# Reading an antibody interface with a Pseudomonas CdiI protein

The starting design was an antibody Fv set against a CdiI immunity protein domain-containing protein from an unclassified Pseudomonas.

Target (possibly a single domain): MLLADECLKRFVLWLVSLPFLSAEVLEDSLQDLGGMDGIIENSYYISAYESLGRALVQENSFQSILEFFRVFKLELSVCPEHLYYFVESIVDWSLARGDQLEELISVAPENYKIFLHRRFSPR

Starting Fv: VH: QVQLQESGPGLVKPSETLSLTCTVSGGTVRKGIWSWIRQPPGKGLEWIGYIVLRGITDYNPSLRSRVTISVDTSKNQFSLKLSSVTAADTAVYYCARLEVILGTLSATLDIWGQGTMVTVSS VL: DIQMTQSPSSLSASVGDRVTITCQASQDIYSYLNWYQQKPGKAPKLLIYDASSLQTGVPSRFSGSGSGTDFTFTISSLQPEDIATYYCQQTLKWPTTFGLGTKVDIK

Structure prediction before any mutation:
């Protein structure tokens, strides 16, 4: 299991390698938290992952978010509690703009589906 | 397919700045994590640092005070500057692409340039 | 920094021999270890990542195992084109660090 600072650094590097979020937008989404150094110094990890999730939704159509979920298969044992906030933020912001919850959950990574059902399903 | 090629002076005087450029072809420097690695003659490999376009950087602490890595998107290149060089900086310098594998967030150097020898000598 | 101790520093073997190289980390790196092959005058080439995962296009005679601090790289049947120096690399912590290499020659 990676330490929290290393996990965030590598997650950011991985996100930049994909077509869903530019390095510039990614850096801007973390700037209010003091950038990478500020986040690490102040332990703002949850807020950082939430900001990345928001940026992903703001920069992408619903169809692109579905494509992202199809490639997002990070093992929970690597960064377990922080990655839930990233996924949760994506779902929260997608729902806020009117995206369909059922379709979003249906393509979510298998290891997150139970969490998302518990968190977002009515009843 | 992405290819990398180092360029720069092969001879640098002590106390001066070593400056190398890596040209990216078959892809864009805007997308990727770009690294420098060096290898003294007959010795092992030392990671120098990486950059993602304009501000996500990390440097080996042993070199941090002397190293700058930068990107020039108009030329599709990234560069290394190492200041205040000594004979200990004599090495083959490689540029490489760093890849982060999702499942484990493992970091790999999956594409390398062919390397360029830099000798520090008066 | 995490130090990587690689052994042996060199070896010679016959074509068809099983070759084993070891790498020891100065602390637990779980499975965050890569193996590279560097032929004379060439850049390193990634063979194995995450201790045991074979990179695409790499022949199946190459394998890796281990976790924690002790890792093994194996060539099941040495071929003439396998003359190279082999390096392990830990990727648990920055700065990422390499072993000093094992030079493999053929008798």
């Amino acid at each position: 299991m990676l330490l929290a600072d290393e996990c965030l650094k590598r997650f950011v590097l991985w996100l930049v390698s994909l077509p869903f979020l530019s390095a510039e937008v990614l850096e801007d989404s973390l700037q209010d938290l003091g950038g990478m150094d500020g986040i690490i110094e102040n332990s703002y990890y949850i807020s950082a992952y939430e900001s990345l999730g928001r940026a992903l939704v703001q920069e992408n159509s619903f169809q692109s978010i579905l494509e992202f979920f199809r490639v997002f298969k990070l093992e929970l044992s690597v960064c377990p509690e922080h990655l839930y906030y990233f996924v949760e933020s994506i779902v929260d912001w997608s729902l806020a703009r009117g995206d369909q919850l059922e379709e979003l959950i249906s393509v979510a990574p298998e290891n997150y589906k139970i969490f998302l059902h518990r968190r977002f399903s009515p009843r | 397919q992405v290819q990398l090629q180092e360029s720069g002076p092969g001879l640098v005087k002590p106390s001066e700045t070593l400056s190398l450029t890596c040209t990216v072809s078959g892809g864009t420097v805007r997308k990727g994590i770009w690294s420098w690695i060096r290898q003294p003659p007959g010795k092992g490999l030392e990671w120098i640092g990486y950059i993602v376009l304009r501000g996500i950087t990390d440097y080996n602490p042993s070199l941090r005070s002397r190293v700058t890595i930068s990107v020039d998107t108009s030329k599709n290149q990234f560069s290394l500057k190492l200041s205040s060089v000594t004979a200990a900086d004599t090495a083959v310098y490689y540029c490489a692409r760093l890849e982060v594998i999702l499942g484990t967030l493992s970091a790999t150097l999956d594409i390398w340039g062919q390397g360029t020898m830099v000798t520090v000598s008066s | 920094d995490i130090q990587m101790t690689q052994s042996p520093s060199s070896l010679s073997a016959s074509v068809g021999d099983r070759v084993t190289i070891t790498c020891q980390a100065s602390q637990d790196i779980y499975s965050y270890l890569n193996w590279y092959q560097q032929k004379p005058g060439k850049a390193p080439k990634l063979l194995i990542y995450d201790a045991s995962s074979l990179q695409t296009g790499v022949p199946s005679r190459f394998s890796g195992s281990g976790s924690g601090t002790d890792f093994t790289f194996t060539i099941s049947s040495l071929q003439p084109e396998d003359i190279a120096t082999y390096y392990c690399q830990q990727t648990l912590k920055w700065p990422t660090t390499f072993g000093l290499g094992t030079k493999v020659d053929i008798k």

All structures and binding effects here were computed, and none was measured experimentally. Binder residues are marked HC (heavy chain) or LC (light chain), numbered sequentially along each chain; unmarked residues are the target's.

The Fv sat across a largely helical face. HC Ile33, Tyr50, Val52 and Val100 gathered around target Leu13, Trp14 and Val16. HC Ile56 met Glu27, while the backbone of LC Thr91 and Leu92 hydrogen-bonded to Arg10. Each round was compared with the baseline, the best design up to then.

## 1. LC position 91

Predicted binding was preserved with serine in place of LC Thr91. Both residues hydrogen-bonded to Arg10 through the backbone, which probably made threonine's methyl group dispensable. The baseline stood.

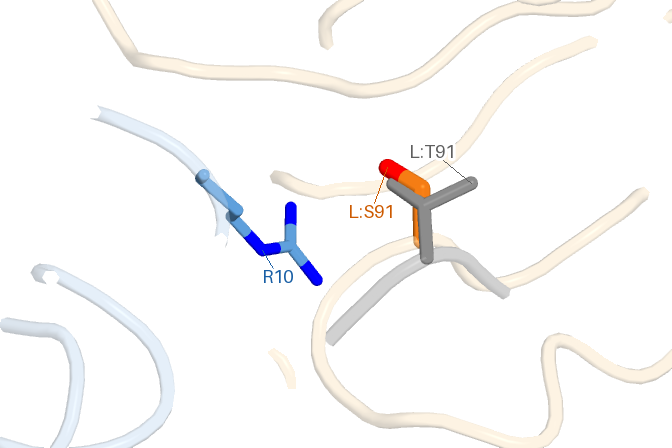
Serine in place of LC Thr91 beside Arg10, with the old side chain gray, the new one orange and target residues blue. These views use one predicted model apiece and draw its polar contacts as dashes; the description keeps to bonds found in a majority of the models.

## 2. LC position 30

The thing to know about leucine in place of LC Tyr30 is that it left the modelled interaction about as strong. Leucine rested against Met1, which tyrosine had only grazed, but this contact at the target's terminus earned it no place in the baseline.

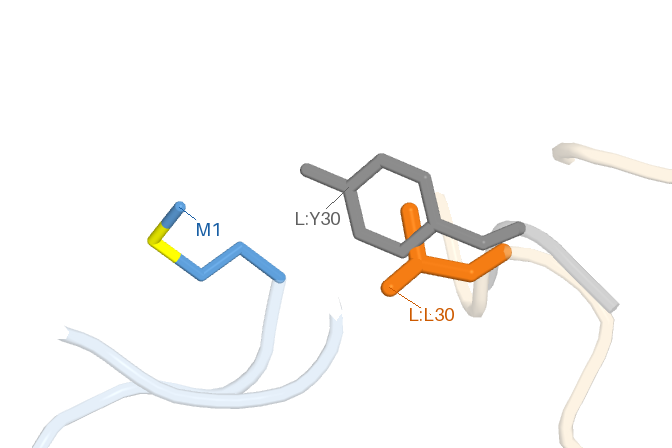
Leucine in place of LC Tyr30, near Met1.

## 3. LC position 32

Consider lysine in place of LC Tyr32. Predicted affinity was neither raised nor lowered, so tyrosine stayed. The ring's packing on Leu2 gave way to a faint contact with Arg10. LC Lys93 took over from LC Trp94 at Glu6, perhaps offsetting the loss.

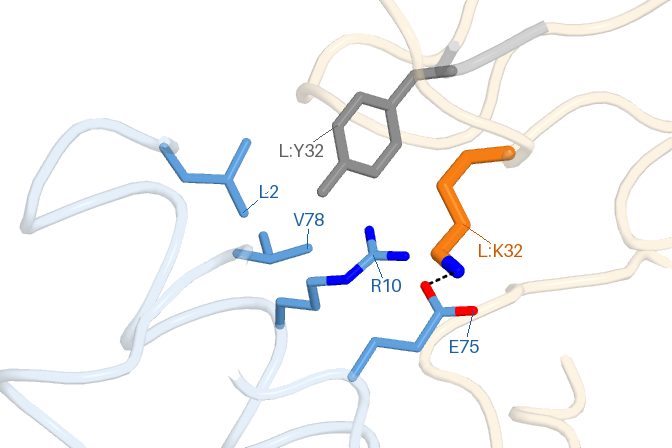
Lysine in place of LC Tyr32, with Leu2, Arg10, Glu75 and Val78.

## 4. HC position 50

It would seem that phenylalanine in place of HC Tyr50 left computed affinity where it was. Either ring lay against Leu13, suggesting that the hydroxyl mattered little. The baseline was unchanged.

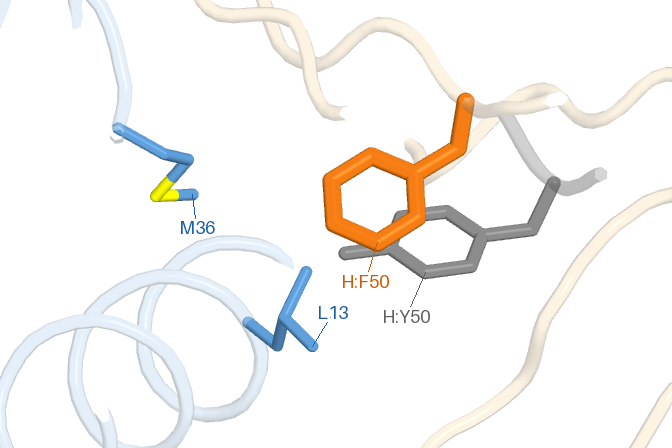
Phenylalanine in place of HC Tyr50, with Leu13 and Met36.

## 5. HC position 53

Modelled binding held steady with serine in place of HC Leu53. Leucine had only brushed Ala23 and Glu27, so there was apparently little to lose when serine made no lasting contact. Leucine was retained.

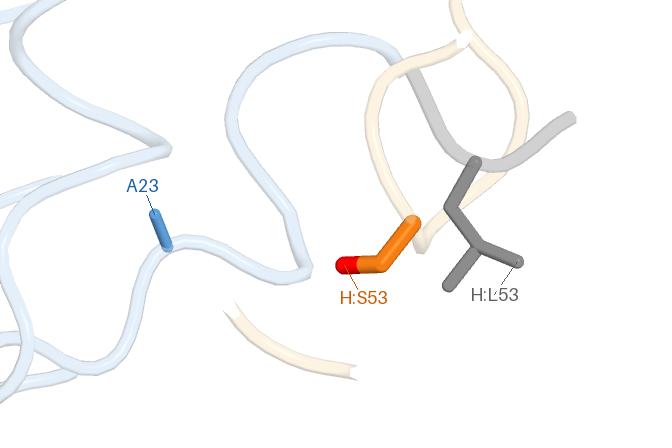
Serine in place of HC Leu53, near Ala23.

## 6. HC position 58 and LC position 32

Arginine in place of HC Asp58, together with lysine in place of LC Tyr32, greatly weakened the predicted interaction and was dropped. No reliable binding arrangement emerged. Since the lysine alone had been tolerated, suspicion fell on the arginine or the pairing. HC Asp58 had lain near Lys9, where a positive replacement could be repelled.

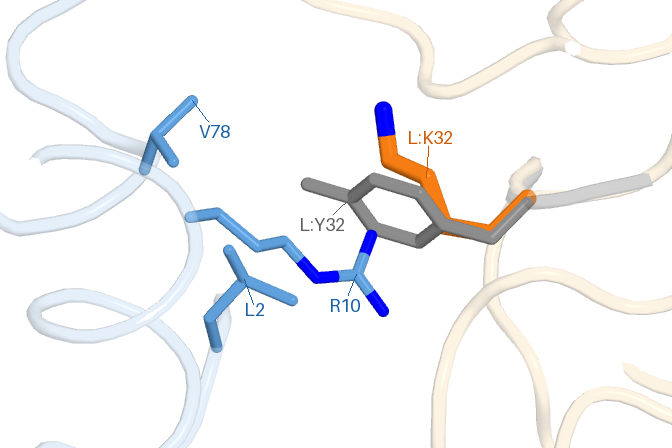
Lysine in place of LC Tyr32, overlaid on the earlier pose with Leu2, Arg10 and Val78.

## 7. HC position 52

Consider isoleucine in place of HC Val52. Predicted affinity rose, and this became the baseline. Both residues packed against Val16, but the pose shifted: HC Ile33 also reached Val16 and HC Asp58 settled against Lys9. The extra carbon plausibly filled the hydrophobic patch better, although some contacts were lost, including HC Lys31's hydrogen bond to the Leu18 backbone.

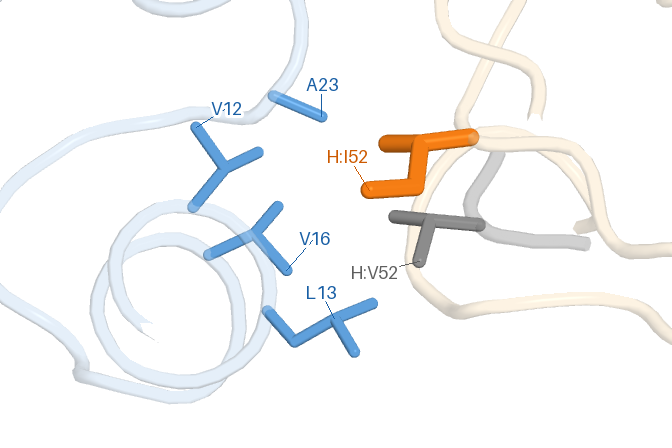
Isoleucine in place of HC Val52, with Val12, Leu13, Val16 and Ala23.

## 8. LC position 93

It would seem that glycine in place of LC Lys93 left computed affinity lower. Lysine had packed against Leu2 and Glu6 and formed a salt bridge with the latter. Glycine, lacking a side chain, kept none of this, which likely explained the loss. It was discarded.

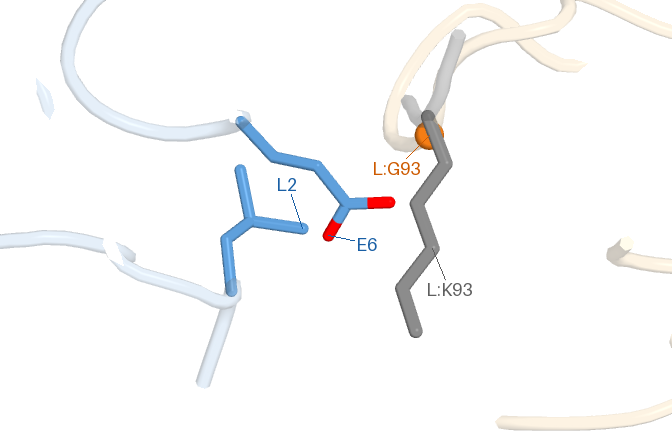
Glycine in place of LC Lys93, with Leu2 and Glu6.

## 9. HC position 54

Predicted binding was impaired by isoleucine in place of HC Arg54, so arginine stayed. It had held Glu27 through a salt bridge, packing and a backbone hydrogen bond, whereas isoleucine merely skimmed Glu27 and Gln31. HC Arg30 picked up a salt bridge to Glu27, apparently too little to compensate at this acidic site.

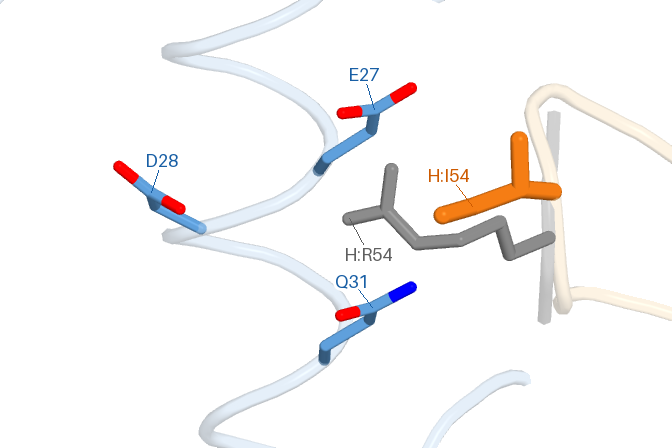
Isoleucine in place of HC Arg54, with Glu27, Asp28 and Gln31.

## 10. HC position 33

The thing to know about arginine in place of HC Ile33 is that it severely weakened the modelled interaction. Isoleucine had nestled against Leu13 and Val16, while the variant had no dependable pose and was rejected. A long, charged side chain probably could not be accommodated on that nonpolar surface.

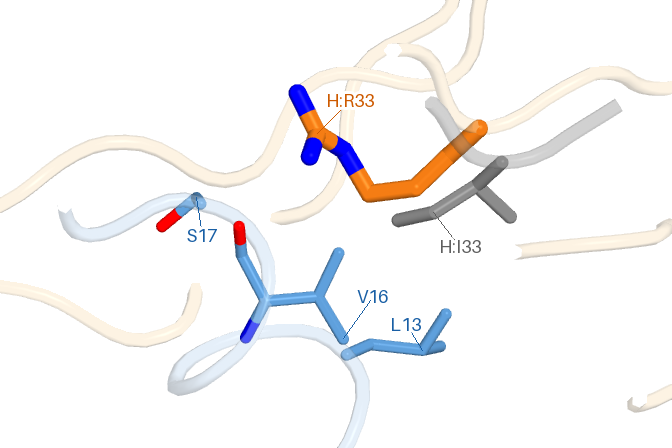
Arginine in place of HC Ile33, with Leu13, Val16 and Ser17.

## 11. HC position 50

Consider isoleucine in place of HC Tyr50. Predicted affinity fell, and tyrosine was kept. Isoleucine still touched Leu13, but HC Leu98 lost that contact and LC Lys93 lost its salt bridge to Glu6. Given phenylalanine's earlier tolerance, a broad aromatic ring seemed to fit better than a branched side chain.

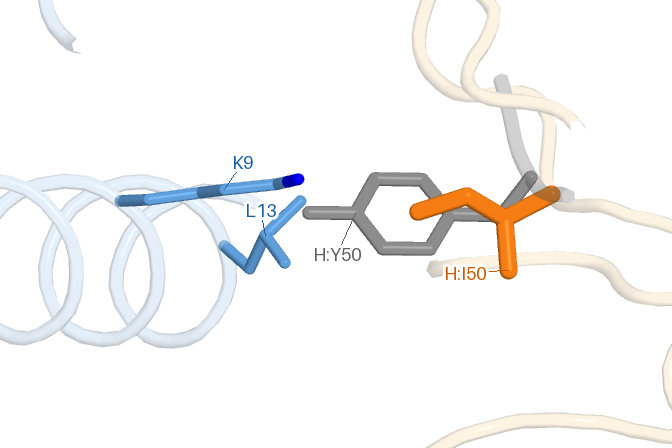
Isoleucine in place of HC Tyr50, with Lys9 and Leu13.

## 12. HC positions 56 and 100

It would seem that valine in place of HC Ile56, plus aspartate in place of HC Val100, left computed affinity far lower. The original residues had packed on Glu27 and on Leu13 and Trp14, respectively; the variant found no convincing pose and was dropped. Burying a carboxylate against hydrophobic residues was a plausible cause, but neither substitution was tested alone.

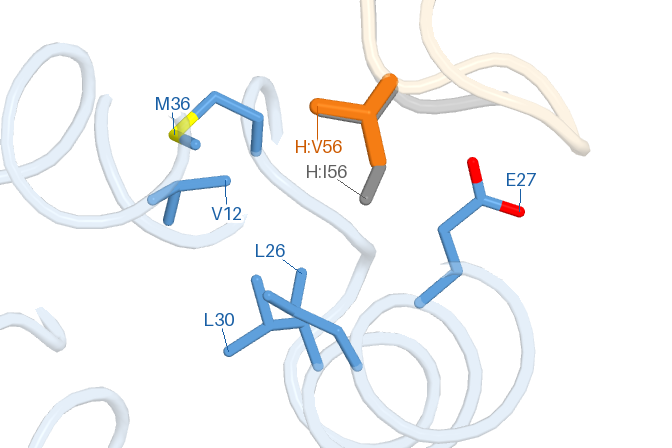
Valine in place of HC Ile56, with Val12, Leu26, Glu27, Leu30 and Met36.

## 13. HC position 105

Predicted binding improved with glycine in place of HC Leu105, which entered the baseline. Leucine had leaned on Trp14, while glycine made only glancing contact with Arg10, Trp14 and Leu74. However, the backbones of HC Leu102 and Thr104 gained hydrogen bonds to Trp14 and Arg10, respectively. Less bulk and more flexibility may have let CDR-H3 settle into place.

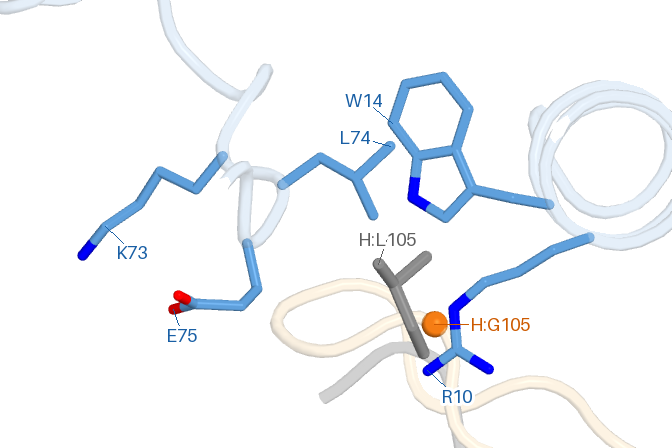
Glycine in place of HC Leu105, with Arg10, Trp14, Lys73, Leu74 and Glu75.

## 14. HC position 52

Lysine in place of HC Ile52 sharply weakened the modelled interaction and was rejected. Isoleucine's packing on Val16 gave way to an uncertain pose. This position had accepted valine and preferred isoleucine, so the cost of burying a charge was a likely explanation.

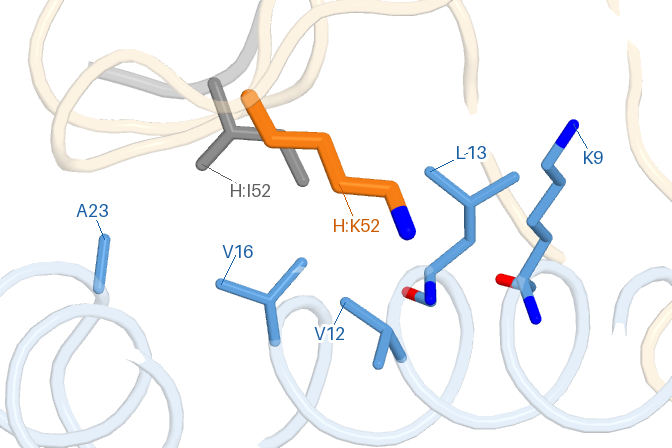
Lysine in place of HC Ile52, overlaid on the earlier pose with Lys9, Val12, Leu13, Val16 and Ala23.

## 15. HC position 102

Consider isoleucine in place of HC Leu102. Predicted affinity hardly moved, and leucine remained. The isomer kept the backbone hydrogen bond to Trp14 and the packing on Leu18, adding a contact with Ser17. Either aliphatic shape appeared to serve.

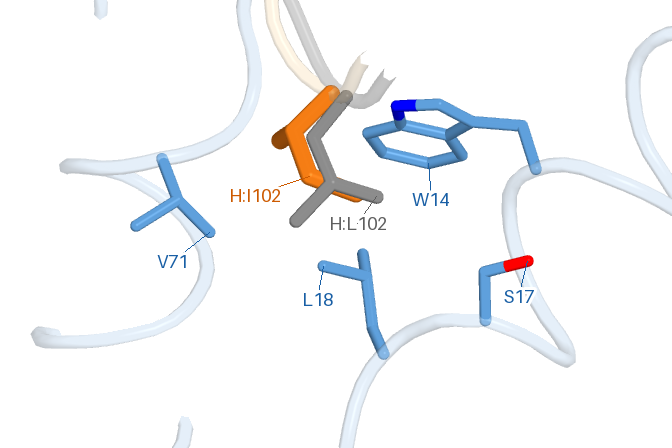
Isoleucine in place of HC Leu102, with Trp14, Ser17, Leu18 and Val71.

## 16. HC positions 102 and 106

It would seem that phenylalanine in place of HC Leu102, with asparagine in place of HC Ser106, left computed affinity lower. Phenylalanine reached Leu18 and Val71, and asparagine, like serine, only grazed Arg10. The backbone hydrogen bonds from HC 102 to Trp14 and from HC Thr104 to Arg10 both vanished. Either substitution might have unsettled the loop, and neither was kept.

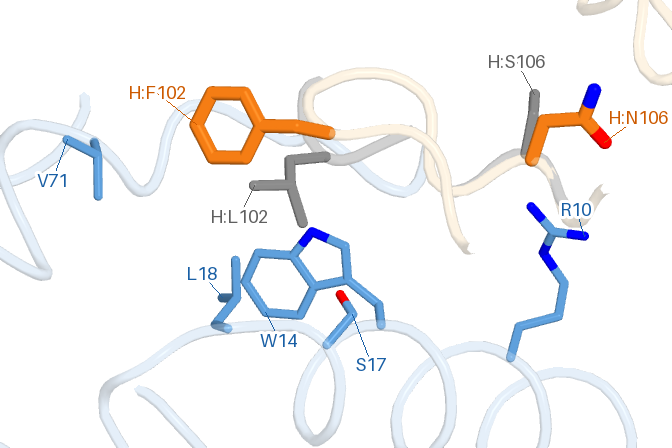
Phenylalanine in place of HC Leu102 and asparagine in place of HC Ser106, with Arg10, Trp14, Ser17, Leu18 and Val71.

## 17. HC position 55 and LC position 93

Predicted binding improved with serine in place of HC Gly55 and isoleucine in place of LC Lys93, and both were carried forward. Serine kept glycine's backbone hydrogen bond to Glu27 and added side-chain bonds to Glu27 and Gln31. Isoleucine preserved the packing on Leu2 and Glu6 that glycine had forfeited in round 8, suggesting that bulk mattered more there than charge. Credit could not be divided between the two.

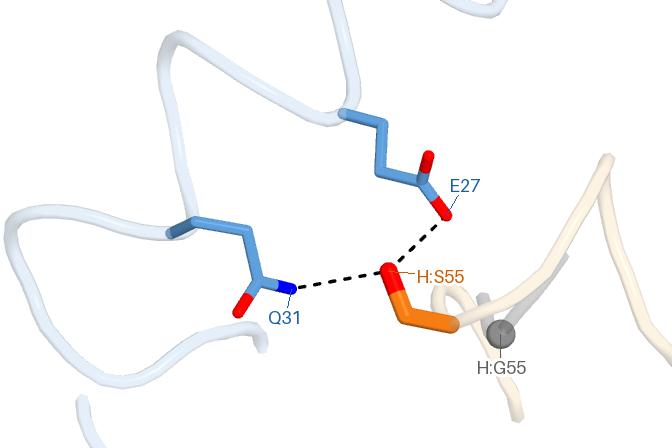
Serine in place of HC Gly55, with Glu27 and Gln31.

## What this target wants

The best design combined HC Ile52, Ser55 and Gly105 with LC Ile93. Its modelled interface was confident, and its predicted binding was far better than the starting design's.

Final Fv: VH: QVQLQESGPGLVKPSETLSLTCTVSGGTVRKGIWSWIRQPPGKGLEWIGYIILRSITDYNPSLRSRVTISVDTSKNQFSLKLSSVTAADTAVYYCARLEVILGTGSATLDIWGQGTMVTVSS VL: DIQMTQSPSSLSASVGDRVTITCQASQDIYSYLNWYQQKPGKAPKLLIYDASSLQTGVPSRFSGSGSGTDFTFTISSLQPEDIATYYCQQTLIWPTTFGLGTKVDIK

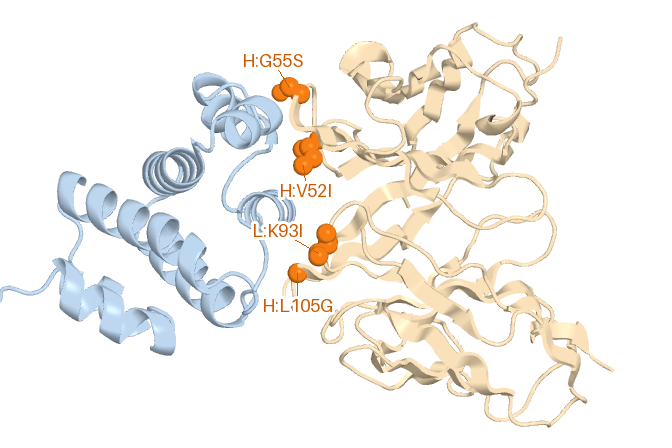
The final complex, with the target pale blue, the binder pale orange and side chains that differ from the start as orange spheres.

The predictions favored a nonpolar center over Leu13, Trp14 and Val16: isoleucine at HC 33 and 52, an aromatic ring at HC 50 and valine at HC 100. Around it they favored polar partners, with HC Arg54 and Ser55 at Glu27 and Gln31, and HC Asp58 at Lys9.

In CDR-H3, the preference was for leucine or isoleucine at HC 102 and glycine at HC 105, whose backbones finally bonded to Trp14 and Arg10, respectively. LC 91 and 92 also held Arg10 through the backbone, while LC 93 appeared to need a side chain that could reach Leu2 and Glu6.

The predictions argued most strongly against putting charge into the hydrophobic center. They also disfavored losing HC Arg54, the HC 50 ring or the LC 93 side chain and, less certainly, placing a positive charge opposite Lys9.